The target is a DUF1971 domain-containing protein from Acetobacteraceae.

Target sequence: MKPYRITSEFNEITLPAGLRQRHATKAGVWAVIRILEGTATLVYVDTGEVRHLTPCEPGLIKPEQTHYLKLSGLVRLKLEFYDSDPVHSL

Starting nanobody, numbered sequentially along the chain: EVQLLESGGGEVQPGGSLRLSCAASGFTLGKDQMSWYRQAPGKQREWVSVIDSRGGIDYAESVKGRFTISRDNAKNTLYLQMSSLRAEDTAVYYCVRASYPGGSYDYPAEVYWGQGTLVTVKP

Predicted starting complex, target first:
Amino acid sequence: MKPYRITSEFNEITLPAGLRQRHATKAGVWAVIRILEGTATLVYVDTGEVRHLTPCEPGLIKPEQTHYLKLSGLVRLKLEFYDSDPVHSL
Amino acid sequence: EVQLLESGGGEVQPGGSLRLSCAASGFTLGKDQMSWYRQAPGKQREWVSVIDSRGGIDYAESVKGRFTISRDNAKNTLYLQMSSLRAEDTAVYYCVRASYPGGSYDYPAEVYWGQGTLVTVKP
Repeated sequence: MKPYRITSEFNEITLPAGLRQRHATKAGVWAVIRILEGTATLVYVDTGEVRHLTPCEPGLIKPEQTHYLKLSGLVRLKLEFYDSDPVHSL
Repeated sequence: EVQLLESGGGEVQPGGSLRLSCAASGFTLGKDQMSWYRQAPGKQREWVSVIDSRGGIDYAESVKGRFTISRDNAKNTLYLQMSSLRAEDTAVYYCVRASYPGGSYDYPAEVYWGQGTLVTVKP
């Protein structure tokens, strides 16, 4: 399975501020947060679950799942968007 | 020509307040992502706060509750209201613009930095 869209790289300066705030993907849209360097913290608002993302630990966002990112330092990351569940392609 | 001109820095006692301004020219400030960064002597640059074109706002944990970012689109100016200042807030403060070509994340952002304004919180 391949994403229908991949963003350019973001770093701690260029990460869109909306991703640091509570937000969700549209219905039918999965996202995968891929860390290229450093780490980031992913918070799922609905459950309170906290995931620590690394190059080996991508973040999965389900359609309409409210979440946000926290950054504590240097990071490089990108987002991949899928129109079906990518869990078996991670 | 894009310019970011910070002002409002100075010396202040602990617990005091300052308001920093960043006058922008050459672009419409309210359409871009604007941030404040700071750098203390001998330390790495540190993110302080961000406001995006849709009004989304965030703060570093170390300043949350004490600092307020805002903008005045009519004056094309970004602000940082700082209160309850502490010695560790001493730094050069920078206004930073991130511009996303075509309003799209398919291309790298273009980043512009101001020259900075010094804030000194006396011991």

All structures and binding outcomes described here are computed by a model, and none has been measured.

The first mutant, V111->W in the binder's CDR3, brings a large predicted loss of affinity against the starting design. V111 rests against the target's I13, whereas the tryptophan version cannot be placed on the target with confidence. The large ring probably does not fit, and the starting design remains the running best.

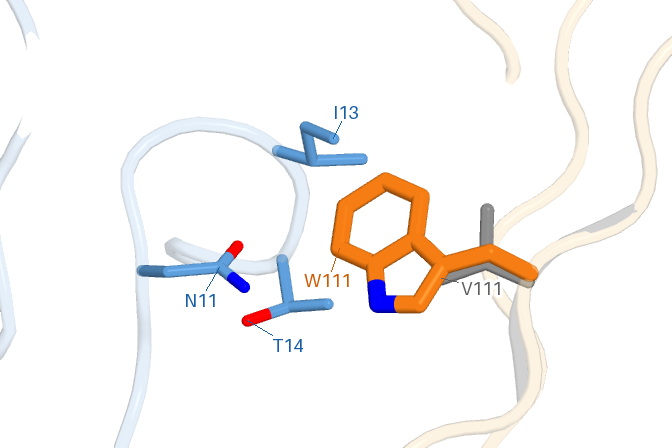
V111->W laid onto the earlier pose near target N11, I13 and T14, with the old side chain gray, the new one orange and target residues blue. Dashes in these pictures mark polar contacts in a single prediction; a bond that most other predictions lack is treated as absent in the text.

With G56->I/Y107->R, predicted affinity rises sharply. In CDR2, G56 only grazes target A17 and Q21, while isoleucine lies against both. In CDR3, positions 107 and 105 each lose a backbone hydrogen bond to target S8. The added nonpolar contact is a plausible source of the gain, though neither change is tested alone. Both carry forward in the new running best.

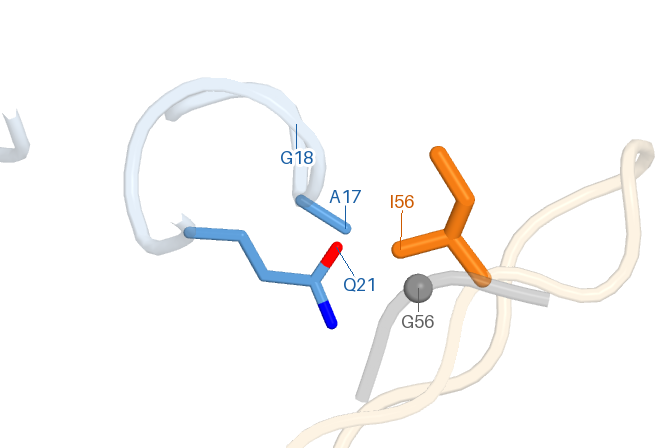
G56->I beside target A17, G18 and Q21.

Y105->F is predicted to be harmless, with no clear gain, and is not kept. Like tyrosine, phenylalanine contacts target T7, F10 and P16 and pairs its backbone with that of target S8, to which it adds another hydrogen bond. The tyrosine hydroxyl thus appears dispensable.

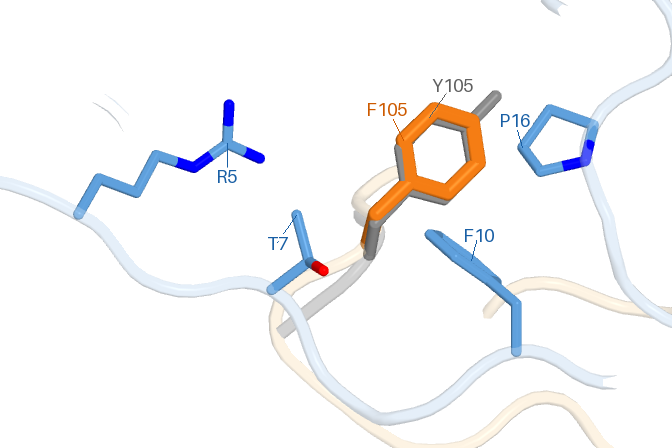
Y105->F among target R5, T7, F10 and P16.

Predicted affinity falls steeply with V111->G. Glycine removes the side chain that meets target I13, and no reliable binding geometry emerges. Taken with the tryptophan result, this suggests that the position needs some nonpolar bulk but has limited room.

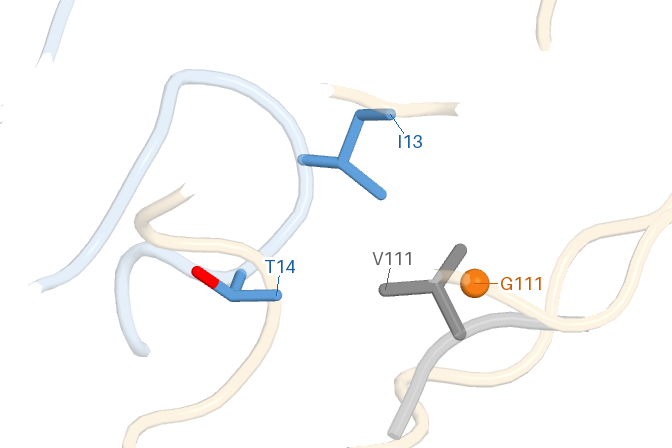
V111->G laid onto the earlier pose, with target I13 and T14.

Y100->H/V111->L is predicted to be very harmful. The binder's Y100 hydrogen-bonds to the backbone of target T14, but the shorter histidine only brushes target F10 and T14. Leucine keeps the contact with target I13 and also reaches T14. The missing hydrogen bond may explain the loss, although a poor fit of leucine cannot be excluded.

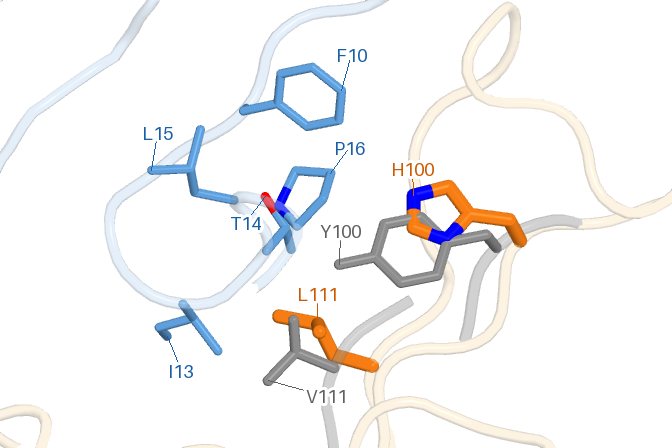
Y100->H/V111->L with target F10 and I13 through P16.

For Y105->S, the outcome is a predicted loss. Serine retains the backbone pairing with target S8 and the contact with F10, and it even hydrogen-bonds to target R5. However, it no longer reaches target T7 or P16. New polar bonds apparently cannot replace the surface that a ring covers.

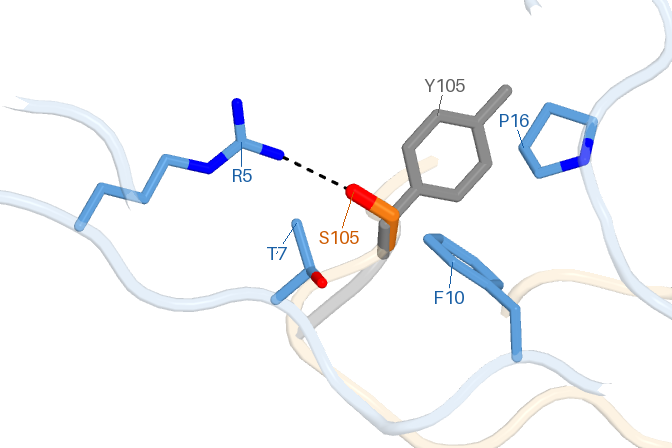
Y105->S with target R5, T7, F10 and P16.

The pair D52->V/Y105->S gives a large predicted loss. Valine touches target A17 just as aspartate does, while S105 now holds no stable contact, giving up target T7, S8, F10 and P16. Since the serine change alone costs less, the change at 52 seems to add to the damage.

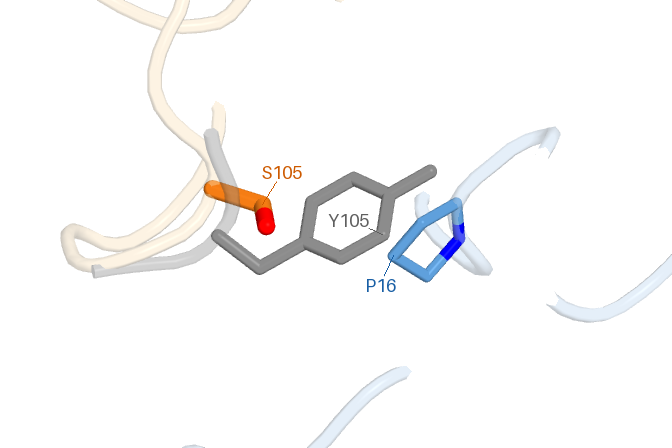
Y105->S near target P16, with the old binder laid onto the new pose.

D52->R makes predicted affinity fall a long way. The binder's short, acidic D52 sits against target A17, in a helix, and with arginine the model finds no convincing complex. Greater length or reversed charge could be responsible, and this mutant cannot separate the two.

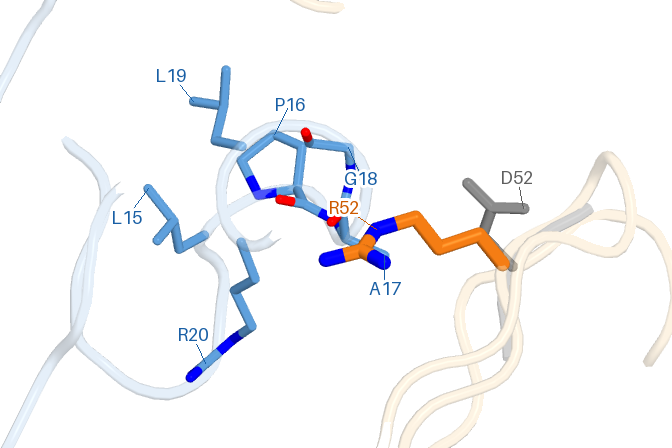
D52->R laid onto the earlier pose, beside target L15 through R20.

Y105->N/D106->Y is predicted to be strongly harmful. In the running best, Y105 covers target T7, F10 and P16, and D106 forms a salt bridge with target R5. The mutant's placement is too uncertain to assign contacts. Removing ring and charge together may loosen this stretch of CDR3, but the share of each is unknown.

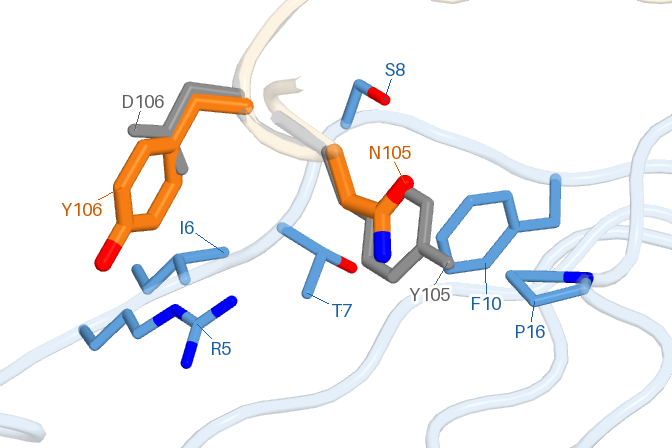
Y105->N/D106->Y with target R5 through S8, F10 and P16.

I56->T leaves predicted affinity about level, so isoleucine stays. Threonine meets the same target residues, A17 and Q21. Both side chains branch close to the backbone, and the smaller, more polar one seems to supply enough surface here.

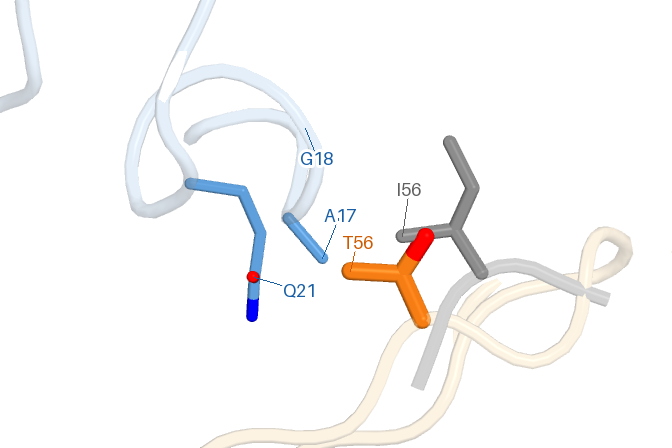
I56->T next to target A17, G18 and Q21.

A98->V, in CDR3, yields a predicted gain. Alanine scarcely reaches target I13, whereas valine presses against both I13 and T14, probably filling a small gap with its extra methyl groups. Elsewhere, the binder's Q33 gains contact with target A17, and its Y100 with target P16. This mutant becomes the running best, carrying V98 alongside I56 and R107.

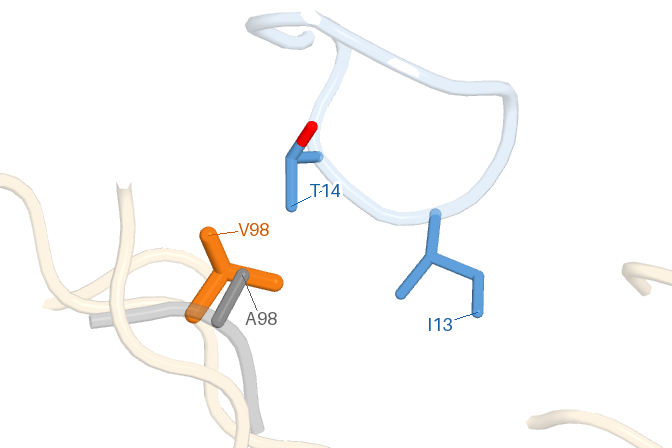
A98->V beside target I13 and T14.

Predicted affinity falls with I56->M/Y105->Q. Methionine keeps target Q21 but lets go of A17. Glutamine preserves the backbone pairing with target S8 and the contacts with F10 and P16, but loses T7. Either change could contribute, though the result fits a preference for an aromatic ring at 105.

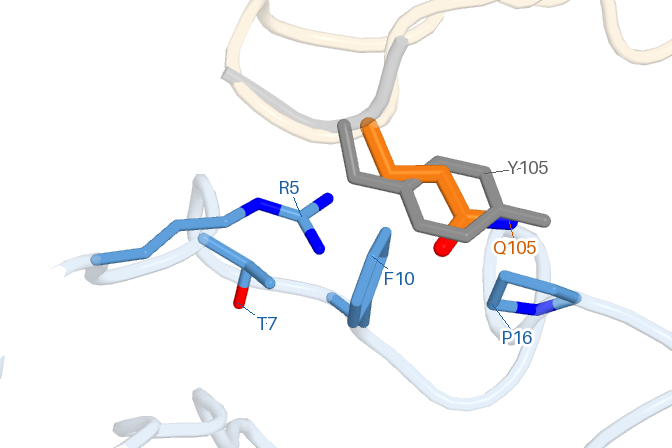
Y105->Q among target R5, T7, F10 and P16.

D52->L is predicted to be harmful. Leucine lies against target A17 as aspartate does, so the contacts do not explain the loss. Alongside the valine and arginine mutants, it hints that a short polar or acidic side chain suits this position.

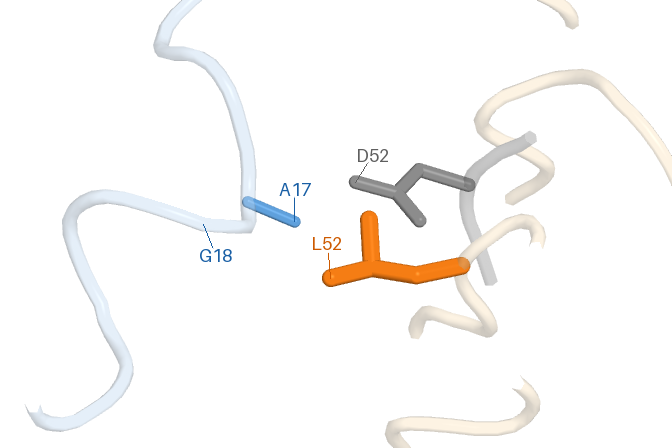
D52->L next to target A17 and G18.

Y105->L/P108->S comes out as a predicted loss. Leucine still meets target F10 and P16 and bonds to S8 through its backbone, but it misses target T7. Position 108 only skims target S8 with either residue. Leucine may be a poor substitute for a flat ring, or removing proline may leave the binder's loop too flexible.

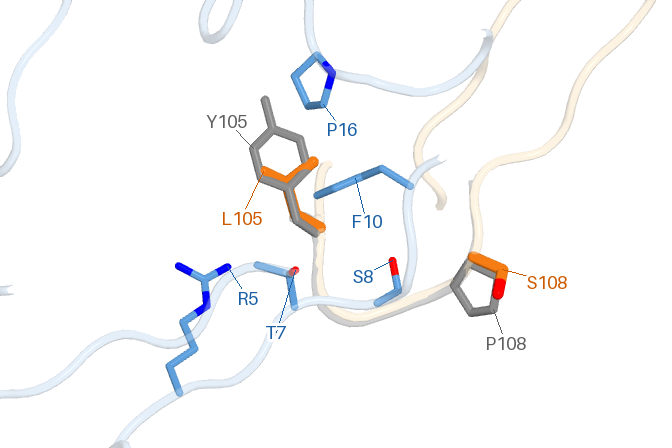
Y105->L/P108->S with target R5, T7, S8, F10 and P16.

With I56->W, predicted affinity hardly moves, and the running best stands. Tryptophan keeps target A17 and Q21, adds target R20 and forms a hydrogen bond to Q21. The position seems roomy, but additional contacts do not automatically make a better design.

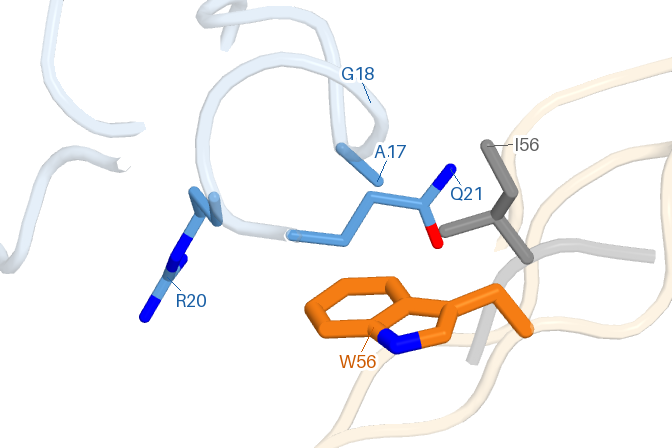
I56->W beside target A17, G18, R20 and Q21.

V50->L, in CDR2, is predicted to be harmless but no improvement, and is not carried forward. Either side chain touches target A17. The binder's framework residue Y37 loses its hydrogen bond to the backbone of target E12, which suggests that this bond is not decisive by itself.

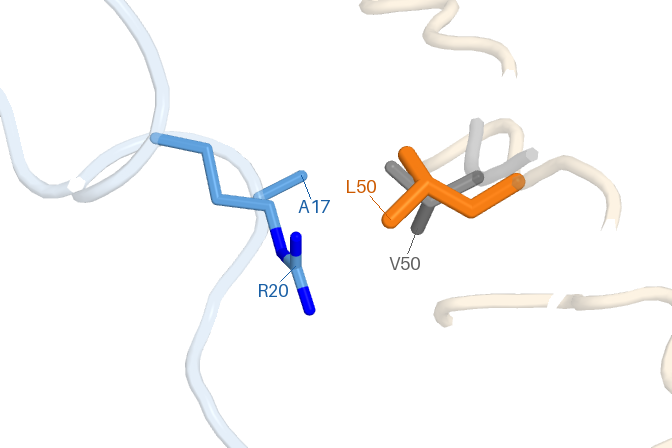
V50->L with target A17 and R20.

Q33->W, in CDR1, produces a large predicted loss. Glutamine hydrogen-bonds to the backbone of target L15 and A17 and nestles against P16 and A17. Tryptophan retains only the P16 contact. The binder's D52 and I56 also come away from target A17, and its Y37 loses the bond to target E12. The bulky ring probably displaces its neighbors as well as removing an amide that can both donate and accept hydrogen bonds.

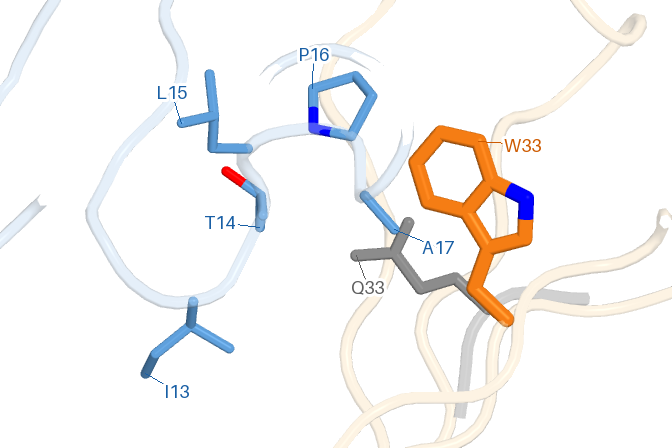
Q33->W along target I13 through A17.

Predicted affinity falls with A109->G. Alanine's methyl group sits against target T14, which glycine hardly reaches. Other contacts shift too: the binder's Q33 fits less closely against target A17, and its Y100 trades target P16 for F10. Both the missing methyl and a looser CDR3 may matter.

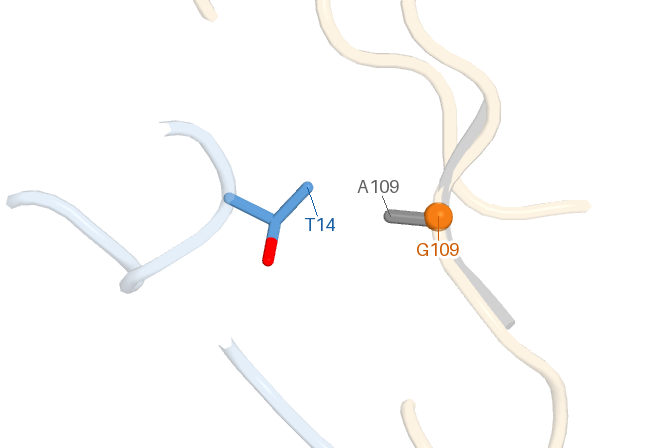
A109->G beside target T14.

D58->E/D106->T is predicted to be roughly neutral and is not kept. The longer glutamate settles against target R20 and Q21, which D58 only grazes. Threonine gives up the salt bridge to target R5 and a backbone hydrogen bond to target S8, while the backbone of the binder's S104 picks up a bond to R5. Gains and losses may cancel, or both may simply be small.

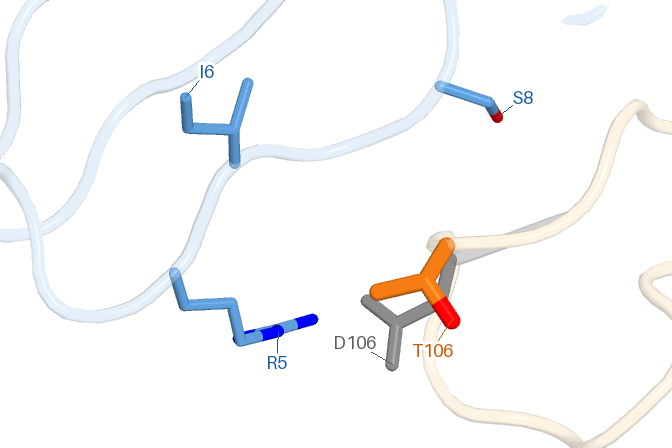
D106->T near target R5, I6 and S8.

The best design overall carries G56->I/A98->V/Y107->R. Its predicted affinity is far above that of the starting design, and its interface is modelled with moderate confidence.

Final sequence: EVQLLESGGGEVQPGGSLRLSCAASGFTLGKDQMSWYRQAPGKQREWVSVIDSRGIIDYAESVKGRFTISRDNAKNTLYLQMSSLRAEDTAVYYCVRVSYPGGSYDRPAEVYWGQGTLVTVKP

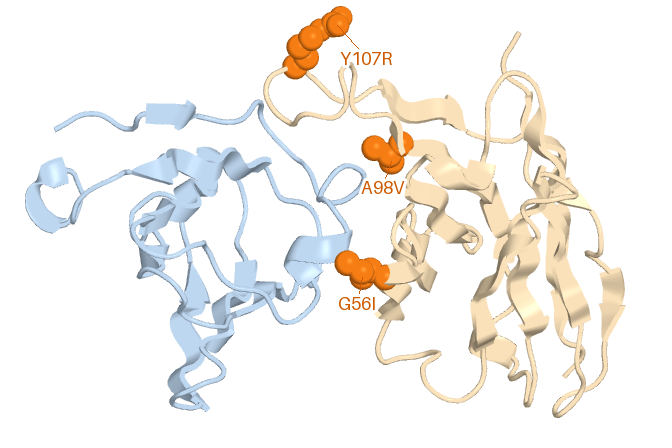
The whole final complex, with the target pale blue, the binder pale orange and the side chains that differ from the start as orange spheres.

The predictions favor a binder that fits closely around the target's I13 to P16 loop and the adjoining A17, while hydrogen-bonding to the exposed backbone. On the binder, that means glutamine at 33 for the backbone of target L15 and A17, and probably tyrosine at 100 for that of target T14. Compact nonpolar side chains suit target I13 and T14: valine at binder positions 98 and 111, and alanine at 109.

On either side of this center, the predictions favor an aromatic ring at binder position 105, tyrosine or phenylalanine, spanning target T7, F10 and P16, and a side chain at 56 that reaches target A17 and Q21. Isoleucine, threonine and tryptophan serve about equally there, although the gain over glycine is seen only together with R107. Aspartate is the preferred residue among those tried at 52. There is more freedom at 50, which accepts leucine, and the D106 salt bridge can be given up, at least alongside E58.

The changes to avoid, by these predictions, are tryptophan at 33 or 111, glycine at 109 or 111, arginine or a nonpolar replacement at 52, and loss of the ring at 105.